The target is the endoribonuclease YoeB from Lachnospiraceae, whose residues carry no prefix here: MRNLMWQSDAWQEYLEFQSNKTMLKRINLLLKDVMRNGYDASYGKVELLKGDFTGYASIRIDQKNRIIFEADESMVVVIQCGNHYKDH

The starting antibody Fv, numbered sequentially along its heavy (H:) and light (L:) chains, was: VH: EVQLVESGGGLVRPGRSLRLSCTVSGFDFSYDHMSWVRQAPGKGLEWISFIRTKMSGGTKEYAASVKGRFTISRDDSKNIAYLQMNSLKTEDTAVYYCTRTIIKVSEDSGEKILDVWGQGTTVTVSS VL: DIQMTQSPSSLSASVGDRVTITCRTSQDIDTRLAWYQQKPGKAPKLLIFDSSSLQTGVPSRFSGSGSGTVFTLTISSLQPEDFAAYYCQQSDGGTLTFGQGTRLEIK

Co-folded model of the target and the binder:
Amino acid sequence: MRNLMWQSDAWQEYLEFQSNKTMLKRINLLLKDVMRNGYDASYGKVELLKGDFTGYASIRIDQKNRIIFEADESMVVVIQCGNHYKDH
Amino acid sequence: EVQLVESGGGLVRPGRSLRLSCTVSGFDFSYDHMSWVRQAPGKGLEWISFIRTKMSGGTKEYAASVKGRFTISRDDSKNIAYLQMNSLKTEDTAVYYCTRTIIKVSEDSGEKILDVWGQGTTVTVSS
Amino acid sequence: DIQMTQSPSSLSASVGDRVTITCRTSQDIDTRLAWYQQKPGKAPKLLIFDSSSLQTGVPSRFSGSGSGTVFTLTISSLQPEDFAAYYCQQSDGGTLTFGQGTRLEIK
């Protein structure tokens, strides 16, 4: 199982879910799967990003919310956790 | 606290080379992307180069003004990023900053932002 | 590259004034614009990203708005420490470009 690292902004986004038990449980399940399986995680439709974002992956929490991460054999680094970058 | 310290600046004649170093402390550099930004005397900011983490593929980008002459690199075991500057011109005279680059991804696209900066090192290219 | 044009190039204002700086882009970048403050002799400091998102530790008197090709930075009640140069920055075209800067002088 890989270690889990949070970029500071991603950690703040994750903390915003503490009052939403259903969403928090889903997020924690997805993170556990990513920590075990990396890009091969199956619970949330892992999608590899392209172009300037090659090396990052998206995993779906729900219709609006994603976890954006990168992984190797020892580490998962979460760079975003929640709503995609600001709805406008 | 995260700190970035640039070194290796100085006075050099046109056509010569310099290597700048950016020493990182207060965090594990291997998980951060890095950019170099320069500022000519009395002028604005110019981004010049970007390097991704090895985890993200280690890819490099350059501004057109320096492409082919400058090379960005990183040594994660030493927490150092480098900028090798070859074929220096007088218009390369500037303060050079290293910066931590955060990639923000959205469904439509993403952006790069520069959230931590060093204090800069001065490069003067003069005959 | 996407061209970035700031206006005004410089301005003077008094403590307590509301100040607005404009950044125009040569093509639509949605909301992917950041603002930086640079005090004399210092490194730049990130203020705002994604057009309107305030960076941690930045005073709430700073705000940003805009989308597409026109963006604004507003200081709602100018303080003496806000004397600085201000730069907009985009990265939508795969490279990063800055505006030419706006110098804010405090009367």
């Amino acid at each position: 199982m890989r270690n889990l690292m949070w970029q500071s902004d991603a950690w703040q986004e994750y903390l915003e879910f503490q009052s939403n038990k259903t969403m928090l449980k889903r997020i924690n399940l997805l993170l556990k799967d990513v920590m075990r399986n990396g890009y091969d995680a199956s619970y949330g439709k892992v999608e590899l990003l392209k172009g300037d974002f090659t090396g990052y992956a998206s995993i779906r929490i729900d219709q609006k919310n994603r976890i954006i991460f990168e992984a190797d054999e020892s580490m998962v680094v979460v760079i975003q956790c929640g709503n995609h970058y600001k709805d406008h | 606290e995260v700190q970035l310290v640039e070194s290796g600046g100085g006075l050099v004649r046109p056509g010569r080379s310099l290597r700048l170093s950016c020493t990182v402390s207060g965090f594990d550099f291997s998980y951060d992307h890095m950019s170099w930004v320069r500022q000519a005397p009395g002028k604005g900011l110019e981004w010049i180069s970007f390097i991704r983490t090895k985890m993200s593929g280690g890819t490099k980008e350059y501004a057109a003004s320096v492409k082919g002459r400058f090379t960005i690199s990183r040594d994660d075991s030493k927490n150092i990023a480098y900028l090798q500057m070859n074929s220096l011109k007088t218009e390369d005279t500037a303060v050079y900053y290293c910066t931590r680059t955060i990639i923000k991804v959205s469904e439509d696209s993403g952006e790069k932002i520069l959230d931590v900066w060093g204090q800069g090192t001065t490069v003067t290219v003069s005959s | 590259d996407i061209q970035m044009t700031q206006s005004p190039s410089s301005l003077s204002a008094s403590v307590g004034d509301r100040v607005t700086i404009t950044c125009r882009t040569s093509q639509d970048i949605d909301t992917r614009l950041a603002w930086y403050q640079q005090k004399p002799g210092k490194a730049p400091k990130l203020l705002i990203f994604d057009s309107s998102s305030l960076q941690t530790g930045v005073p709430s008197r700073f705000s940003g708005s805009g989308s597409g090709t026109v963006f604004t930075l507003t200081i709602s009640s100018l303080q003496p420490e806000d004397f600085a140069a201000y730069y907009c920055q985009q990265s939508d075209g795969g490279t990063l470009t800055f505006g030419q800067g706006t110098r804010l002088e405090i009367k």

All structures and effects on binding were computed, not measured.

## Mutant 1

H:S56P/H:S106F scored below the starting design, the initial reference. H:Ser56 had hydrogen-bonded to Glu70, and H:Ser106 had rested against Tyr85. Proline cannot donate that bond, but the mutant could not be placed reliably, so neither swap could be singled out.

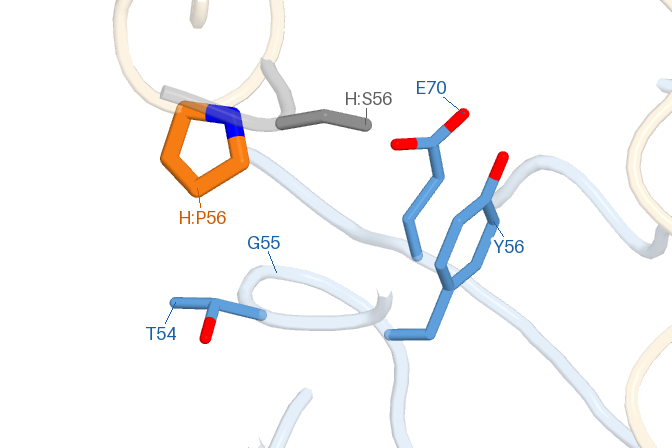
H:S56P near Tyr56 and Glu70, with the old side chain gray, the new one orange and target residues blue. Each close-up shows one of several predicted models, with close polar atoms joined by dashes; the description keeps to bonds found in a majority of the models.

## Mutant 2

H:R52K/L:S53A left predicted affinity essentially unchanged. Like arginine, H:Lys52 hydrogen-bonded to the backbone of Asp52 and Thr54, suggesting that either cationic donor served. Light-chain position 53 stayed clear of the target, while L:Asp50 gained a salt bridge to Lys86.

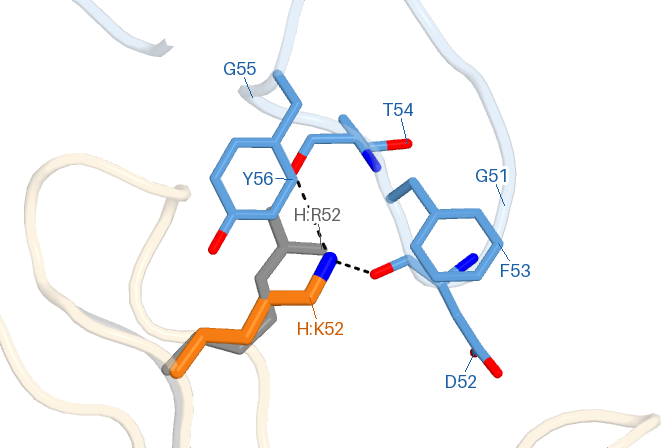
H:R52K beside Asp52 and Thr54.

## Mutant 3

H:K104Y/H:S109T was predicted to impair binding. H:Lys104 had formed a salt bridge with Asp9, whereas H:Ser109 only grazed Phe53. No dependable complex emerged, but losing the charge pair was the likelier cause.

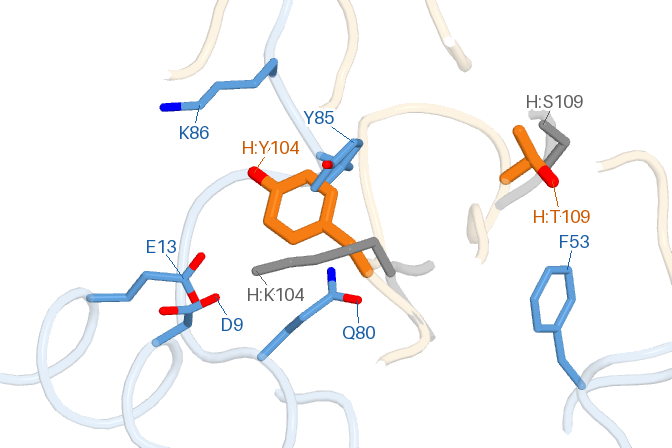
H:K104Y/H:S109T overlaid on the reference pose, with Asp9 and Phe53.

## Mutant 4

H:Y31D/H:E111Y underperformed in silico, and its placement was uncertain. H:Tyr31 had covered Met5, Met75 and Val77, a nonpolar patch probably ill suited to a short, charged aspartate. H:Glu111 had made no lasting contact.

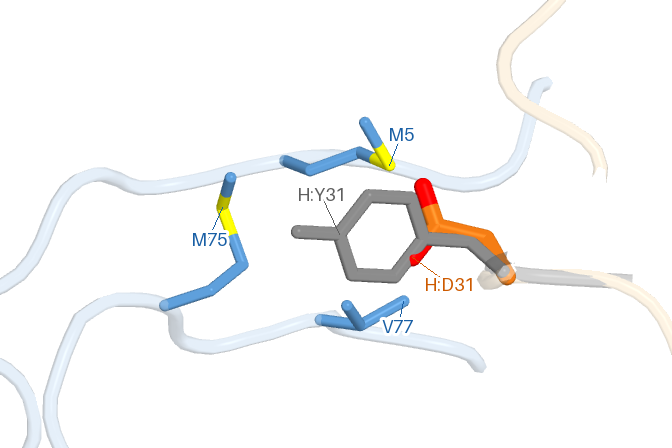
H:Y31D overlaid on the reference pose, with Met5, Met75 and Val77.

## Mutant 5

Predicted affinity fell with H:S56L/H:E107I. The hydrocarbon side chains could reproduce neither the H:Ser56 hydrogen bond to Glu70 nor the H:Glu107 salt bridge to Arg66. Either loss might have mattered, and the binding geometry was unresolved.

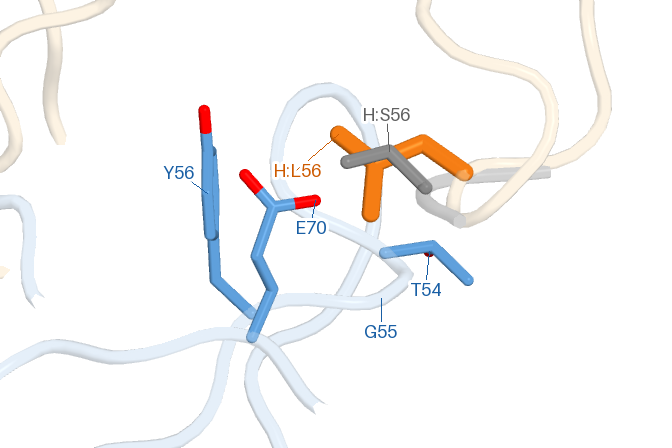
H:S56L near Tyr56 and Glu70.

## Mutant 6

H:I102K/L:G93K scored above the reference and replaced it. H:Ile102 had merely brushed Gln7, but lysine reached Asp9 to form a salt bridge, plausibly explaining the gain. L:Lys93 made no steady contact, although its contribution was not isolated. Elsewhere, L:Asp50 paired with Lys86 and H:Val105 lost its packing against Phe53.

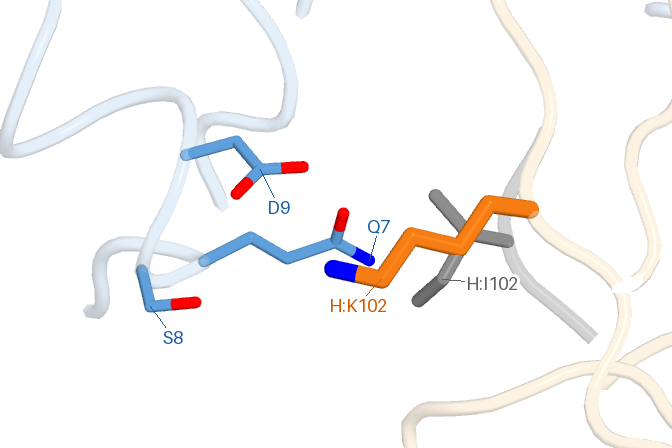
H:I102K beside Gln7 and Asp9.

## Mutant 7

The predicted effect of H:Y31W/H:K104D was strongly negative, and no trustworthy pose was found. Aspartate replaced the lysine paired with Asp9, probably turning attraction into repulsion. Tryptophan may also have fitted the Met5, Met75 and Val77 patch less well than tyrosine.

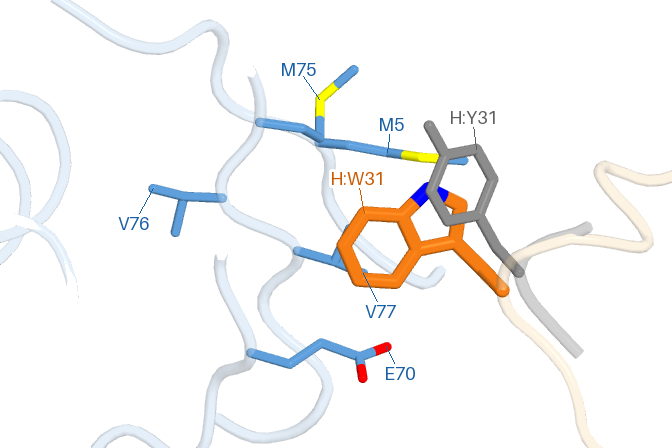
H:Y31W overlaid on the reference pose, with Met5, Met75 and Val77.

## Mutant 8

H:I103G/H:V105S scored far below the reference. H:Ile103 had lain against Phe53 and Tyr56, and H:Val105 against Leu49 and Ile68. The mutant had no well-defined docking, probably because the swaps stripped nonpolar surface from the third heavy-chain loop, CDR-H3.

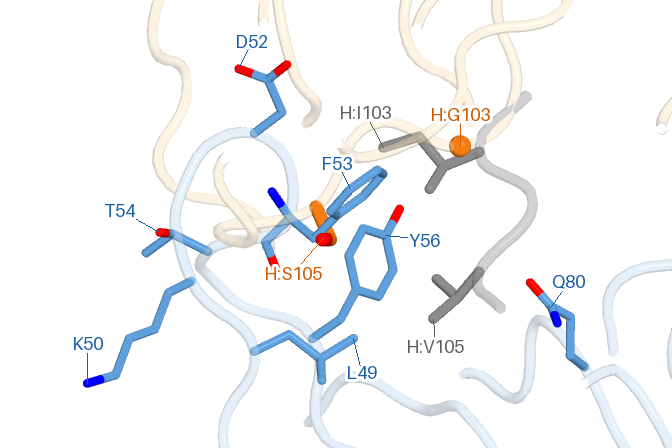
H:I103G/H:V105S overlaid on the reference pose, with Leu49, Phe53 and Tyr56.

## Mutant 9

H:D32E/H:V105I was predicted to improve binding and became the reference. H:Ile105 kept valine's contacts with Leu49 and Ile68 and its backbone hydrogen bond to Gln80, and also reached Phe53. The extra carbon probably filled this hydrophobic site better, though H:Glu32, newly skimming Gln7, may have contributed.

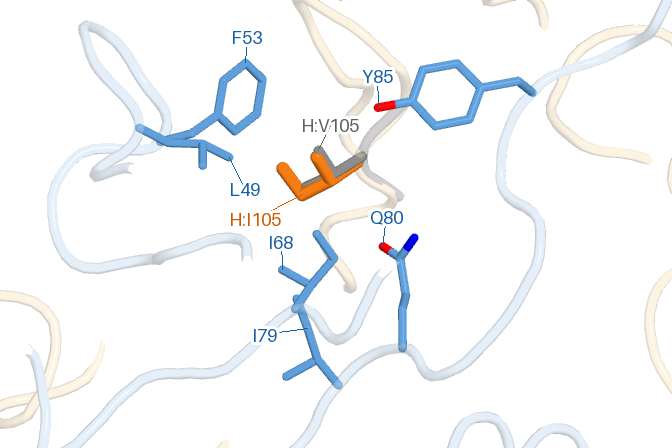
H:V105I among Leu49, Phe53, Ile68 and Gln80.

## Mutant 10

H:S56K/L:S53T lowered predicted affinity. H:Lys56 traded serine's hydrogen bond for a salt bridge to Glu70, lay against Gly55 and Tyr56, and bonded to the Gly55 backbone. However, H:Arg52 lost its bonds to the Asp52 and Thr54 backbone, and H:Asp115 came near the like-charged Asp9. These costs apparently outweighed the gains, which included H:Ile103 packing against Ile79. Light-chain position 53 still just grazed Lys86.

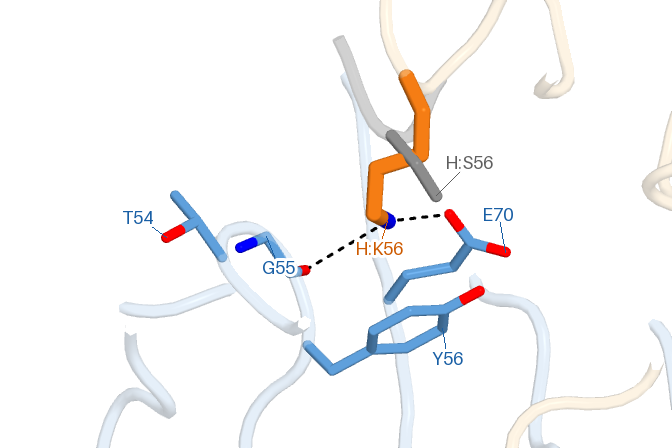
H:S56K with Gly55, Tyr56 and Glu70.

## Mutant 11

H:E111Q/L:D92T outperformed the reference in silico and was carried forward. Heavy-chain position 111 only skimmed Phe53 before and after, and light-chain position 92 stayed off the target. Both swaps removed a negative charge, but the contacts did not explain the gain.

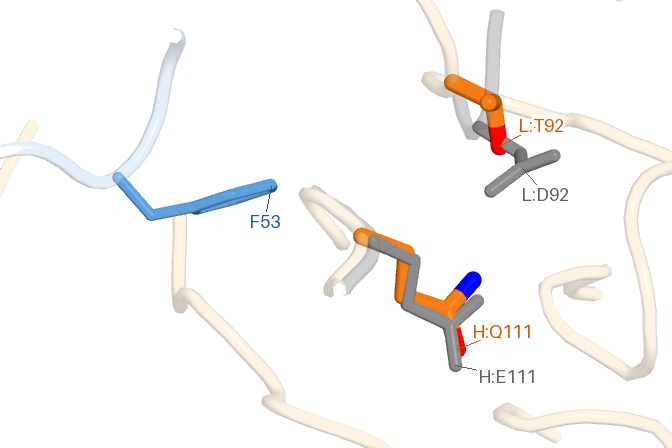
H:E111Q/L:D92T shown with Phe53.

## Mutant 12

Predicted affinity rose with H:I103P/H:S109G, making it the reference. H:Pro103 retained isoleucine's packing against Phe53, Tyr56 and Ile79, and H:Gly109 remained marginal to Phe53. H:Ile105 gained packing against Gln80, and H:Lys112 against Phe53. Proline's rigidity, glycine's backbone freedom or both may have seated the loop better.

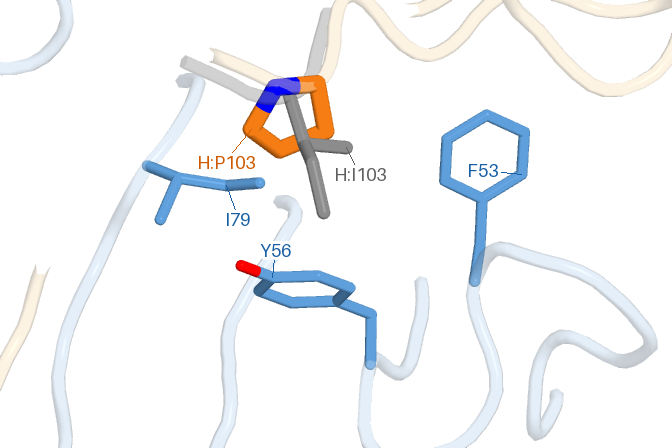
H:I103P against Phe53, Tyr56 and Ile79.

## Mutant 13

H:S106N/L:G94S scored level with the reference and was not kept. H:Asn106 brushed Tyr85 as well as His84, while L:Ser94 lost glycine's backbone hydrogen bond to Asp52. H:Arg52 exchanged its bond to the Thr54 backbone for a salt bridge with Asp52, so the changes may have balanced.

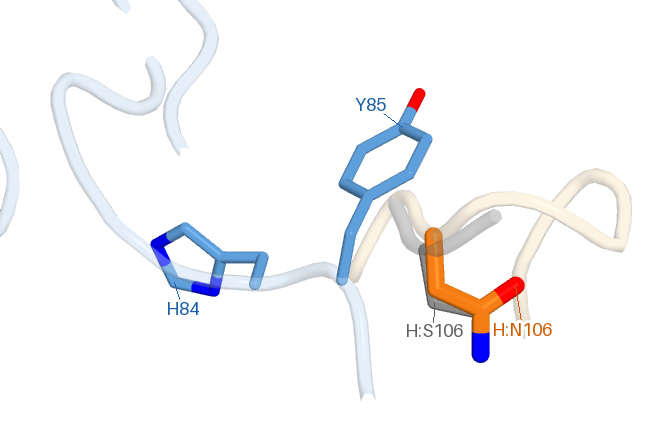
H:S106N near His84 and Tyr85.

## Mutant 14

For H:R52M/L:G94S, the predicted effect was negative. Methionine could not replace arginine's hydrogen bond to the Thr54 backbone and only grazed Asp52, Thr54 and Tyr56. L:Ser94 retained the backbone bond to Asp52 and had been tolerated in mutant 13, pointing to the lost cationic donor as the likely cause.

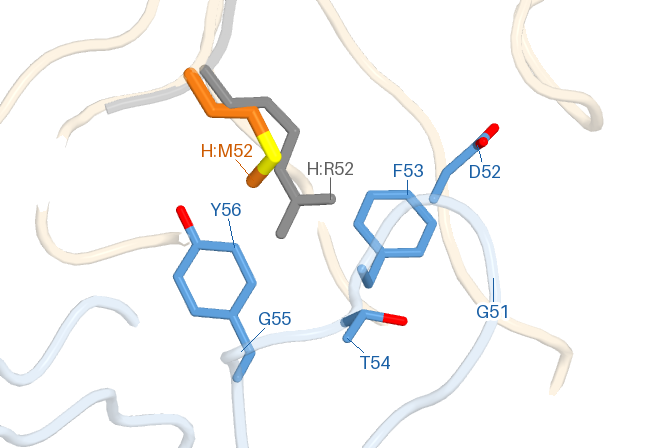
H:R52M beside Asp52, Thr54 and Tyr56.

## Mutant 15

Predicted affinity fell sharply with H:S56T/H:I105T. H:Thr56 pressed against Tyr56 and Glu70 without serine's hydrogen bond. H:Thr105 added a hydrogen bond to Gln80 but no longer packed against Leu49, Ile68 or Gln80. H:Pro103 also lost Ile79, and H:Lys112 lost Phe53. The new polar contact apparently could not repay these losses.

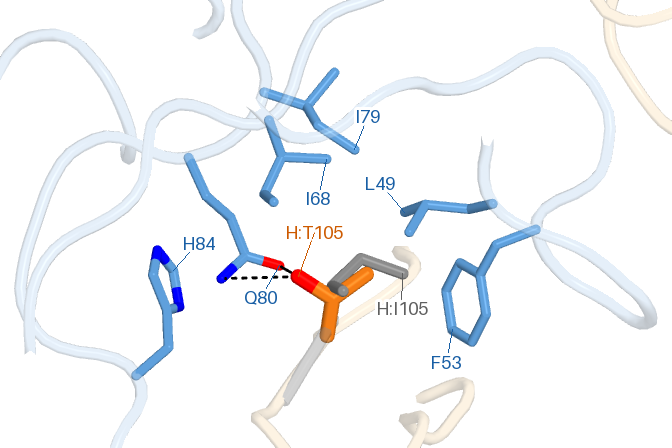
H:I105T among Leu49, Phe53, Ile68 and Gln80.

## Mutant 16

H:P103W/H:S106Y was predicted to impair binding greatly. H:Trp103 kept Phe53 and Tyr56 but exchanged Ile79 for Asp52, while H:Tyr106, like serine, scarcely met His84. H:Ile105 shifted from Ile68 and Gln80 toward Tyr56, and H:Lys112 lost its salt bridge to Asp52. The added bulk probably displaced the loop.

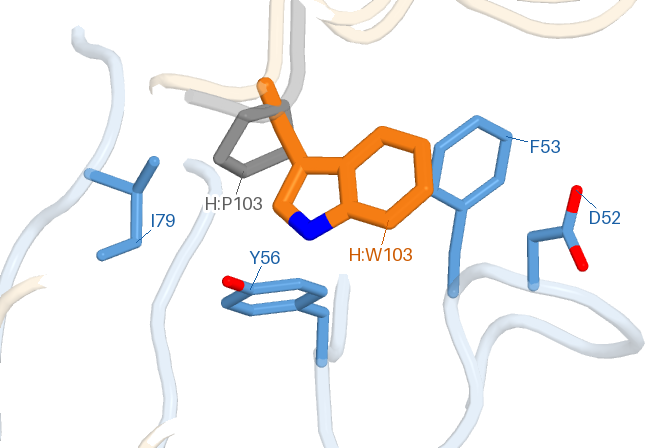
H:P103W with Asp52, Phe53, Tyr56 and Ile79.

## Mutant 17

H:Y31N/L:S53F scored below the reference. H:Asn31 preserved the backbone hydrogen bond to Gln7 but gave up tyrosine's packing against Met5 and Val77, the likeliest cost. L:Phe53 gained only a glancing contact with His88, and H:Arg52 switched from the Thr54 backbone to a salt bridge with Asp52.

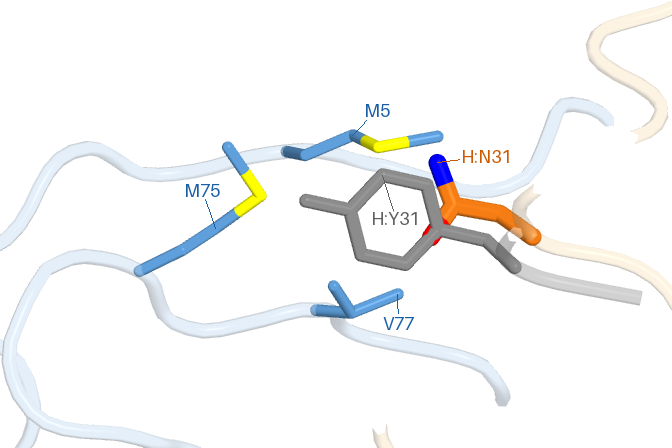
H:Y31N near Met5, Met75 and Val77.

## What the predictions favored

Mutant 12 was the best design overall, scoring far above the start with a confidently predicted interface. It carried H:D32E/H:I102K/H:I103P/H:V105I/H:S109G/H:E111Q/L:D92T/L:G93K.

Its sequence was: VH: EVQLVESGGGLVRPGRSLRLSCTVSGFDFSYEHMSWVRQAPGKGLEWISFIRTKMSGGTKEYAASVKGRFTISRDDSKNIAYLQMNSLKTEDTAVYYCTRTKPKISEDGGQKILDVWGQGTTVTVSS VL: DIQMTQSPSSLSASVGDRVTITCRTSQDIDTRLAWYQQKPGKAPKLLIFDSSSLQTGVPSRFSGSGSGTVFTLTISSLQPEDFAAYYCQQSTKGTLTFGQGTRLEIK

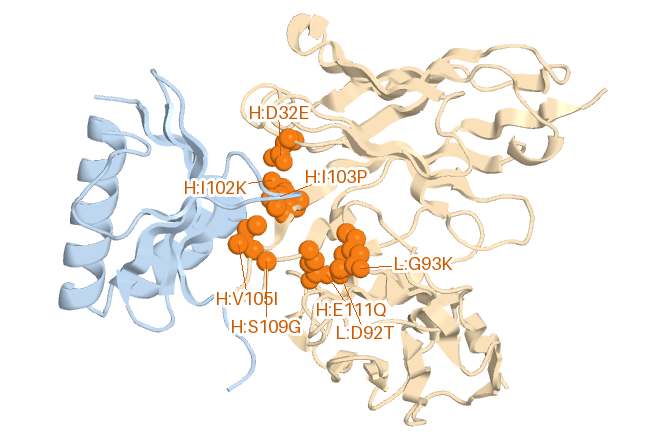
The final complex, with the target pale blue, the binder pale orange and side chains that differ from the start as orange spheres.

Because swaps came in pairs, each preference is an inference. The predictions favored a compact, nonpolar core in CDR-H3: H:Pro103 against Phe53, Tyr56 and Ile79, and H:Ile105 against Leu49, Phe53 and Ile68, with its backbone bonded to Gln80. H:Tyr31 suited the patch at Met5 and Val77. H:Met55, which lay along Glu70, Ala71, Asp72 and Val77, and H:His33, bonded to Tyr56, were never varied.

Around this core, the predictions favored cations and hydrogen-bond donors. H:Lys104 paired with Asp9 and H:Lys112 with Asp52, while H:Lys102 ended up hydrogen-bonded to Gln7. Arginine or lysine suited heavy-chain position 52, beside the Thr54 backbone, and the small H:Ser56 suited Glu70.

The changes to avoid were those seen in lower-scoring mutants, all on the heavy chain: glycine or tryptophan at 103, polar side chains at 105, aromatics at 106, loss of positive charge at 52 or 104, and every replacement tried for H:Tyr31 or H:Ser56.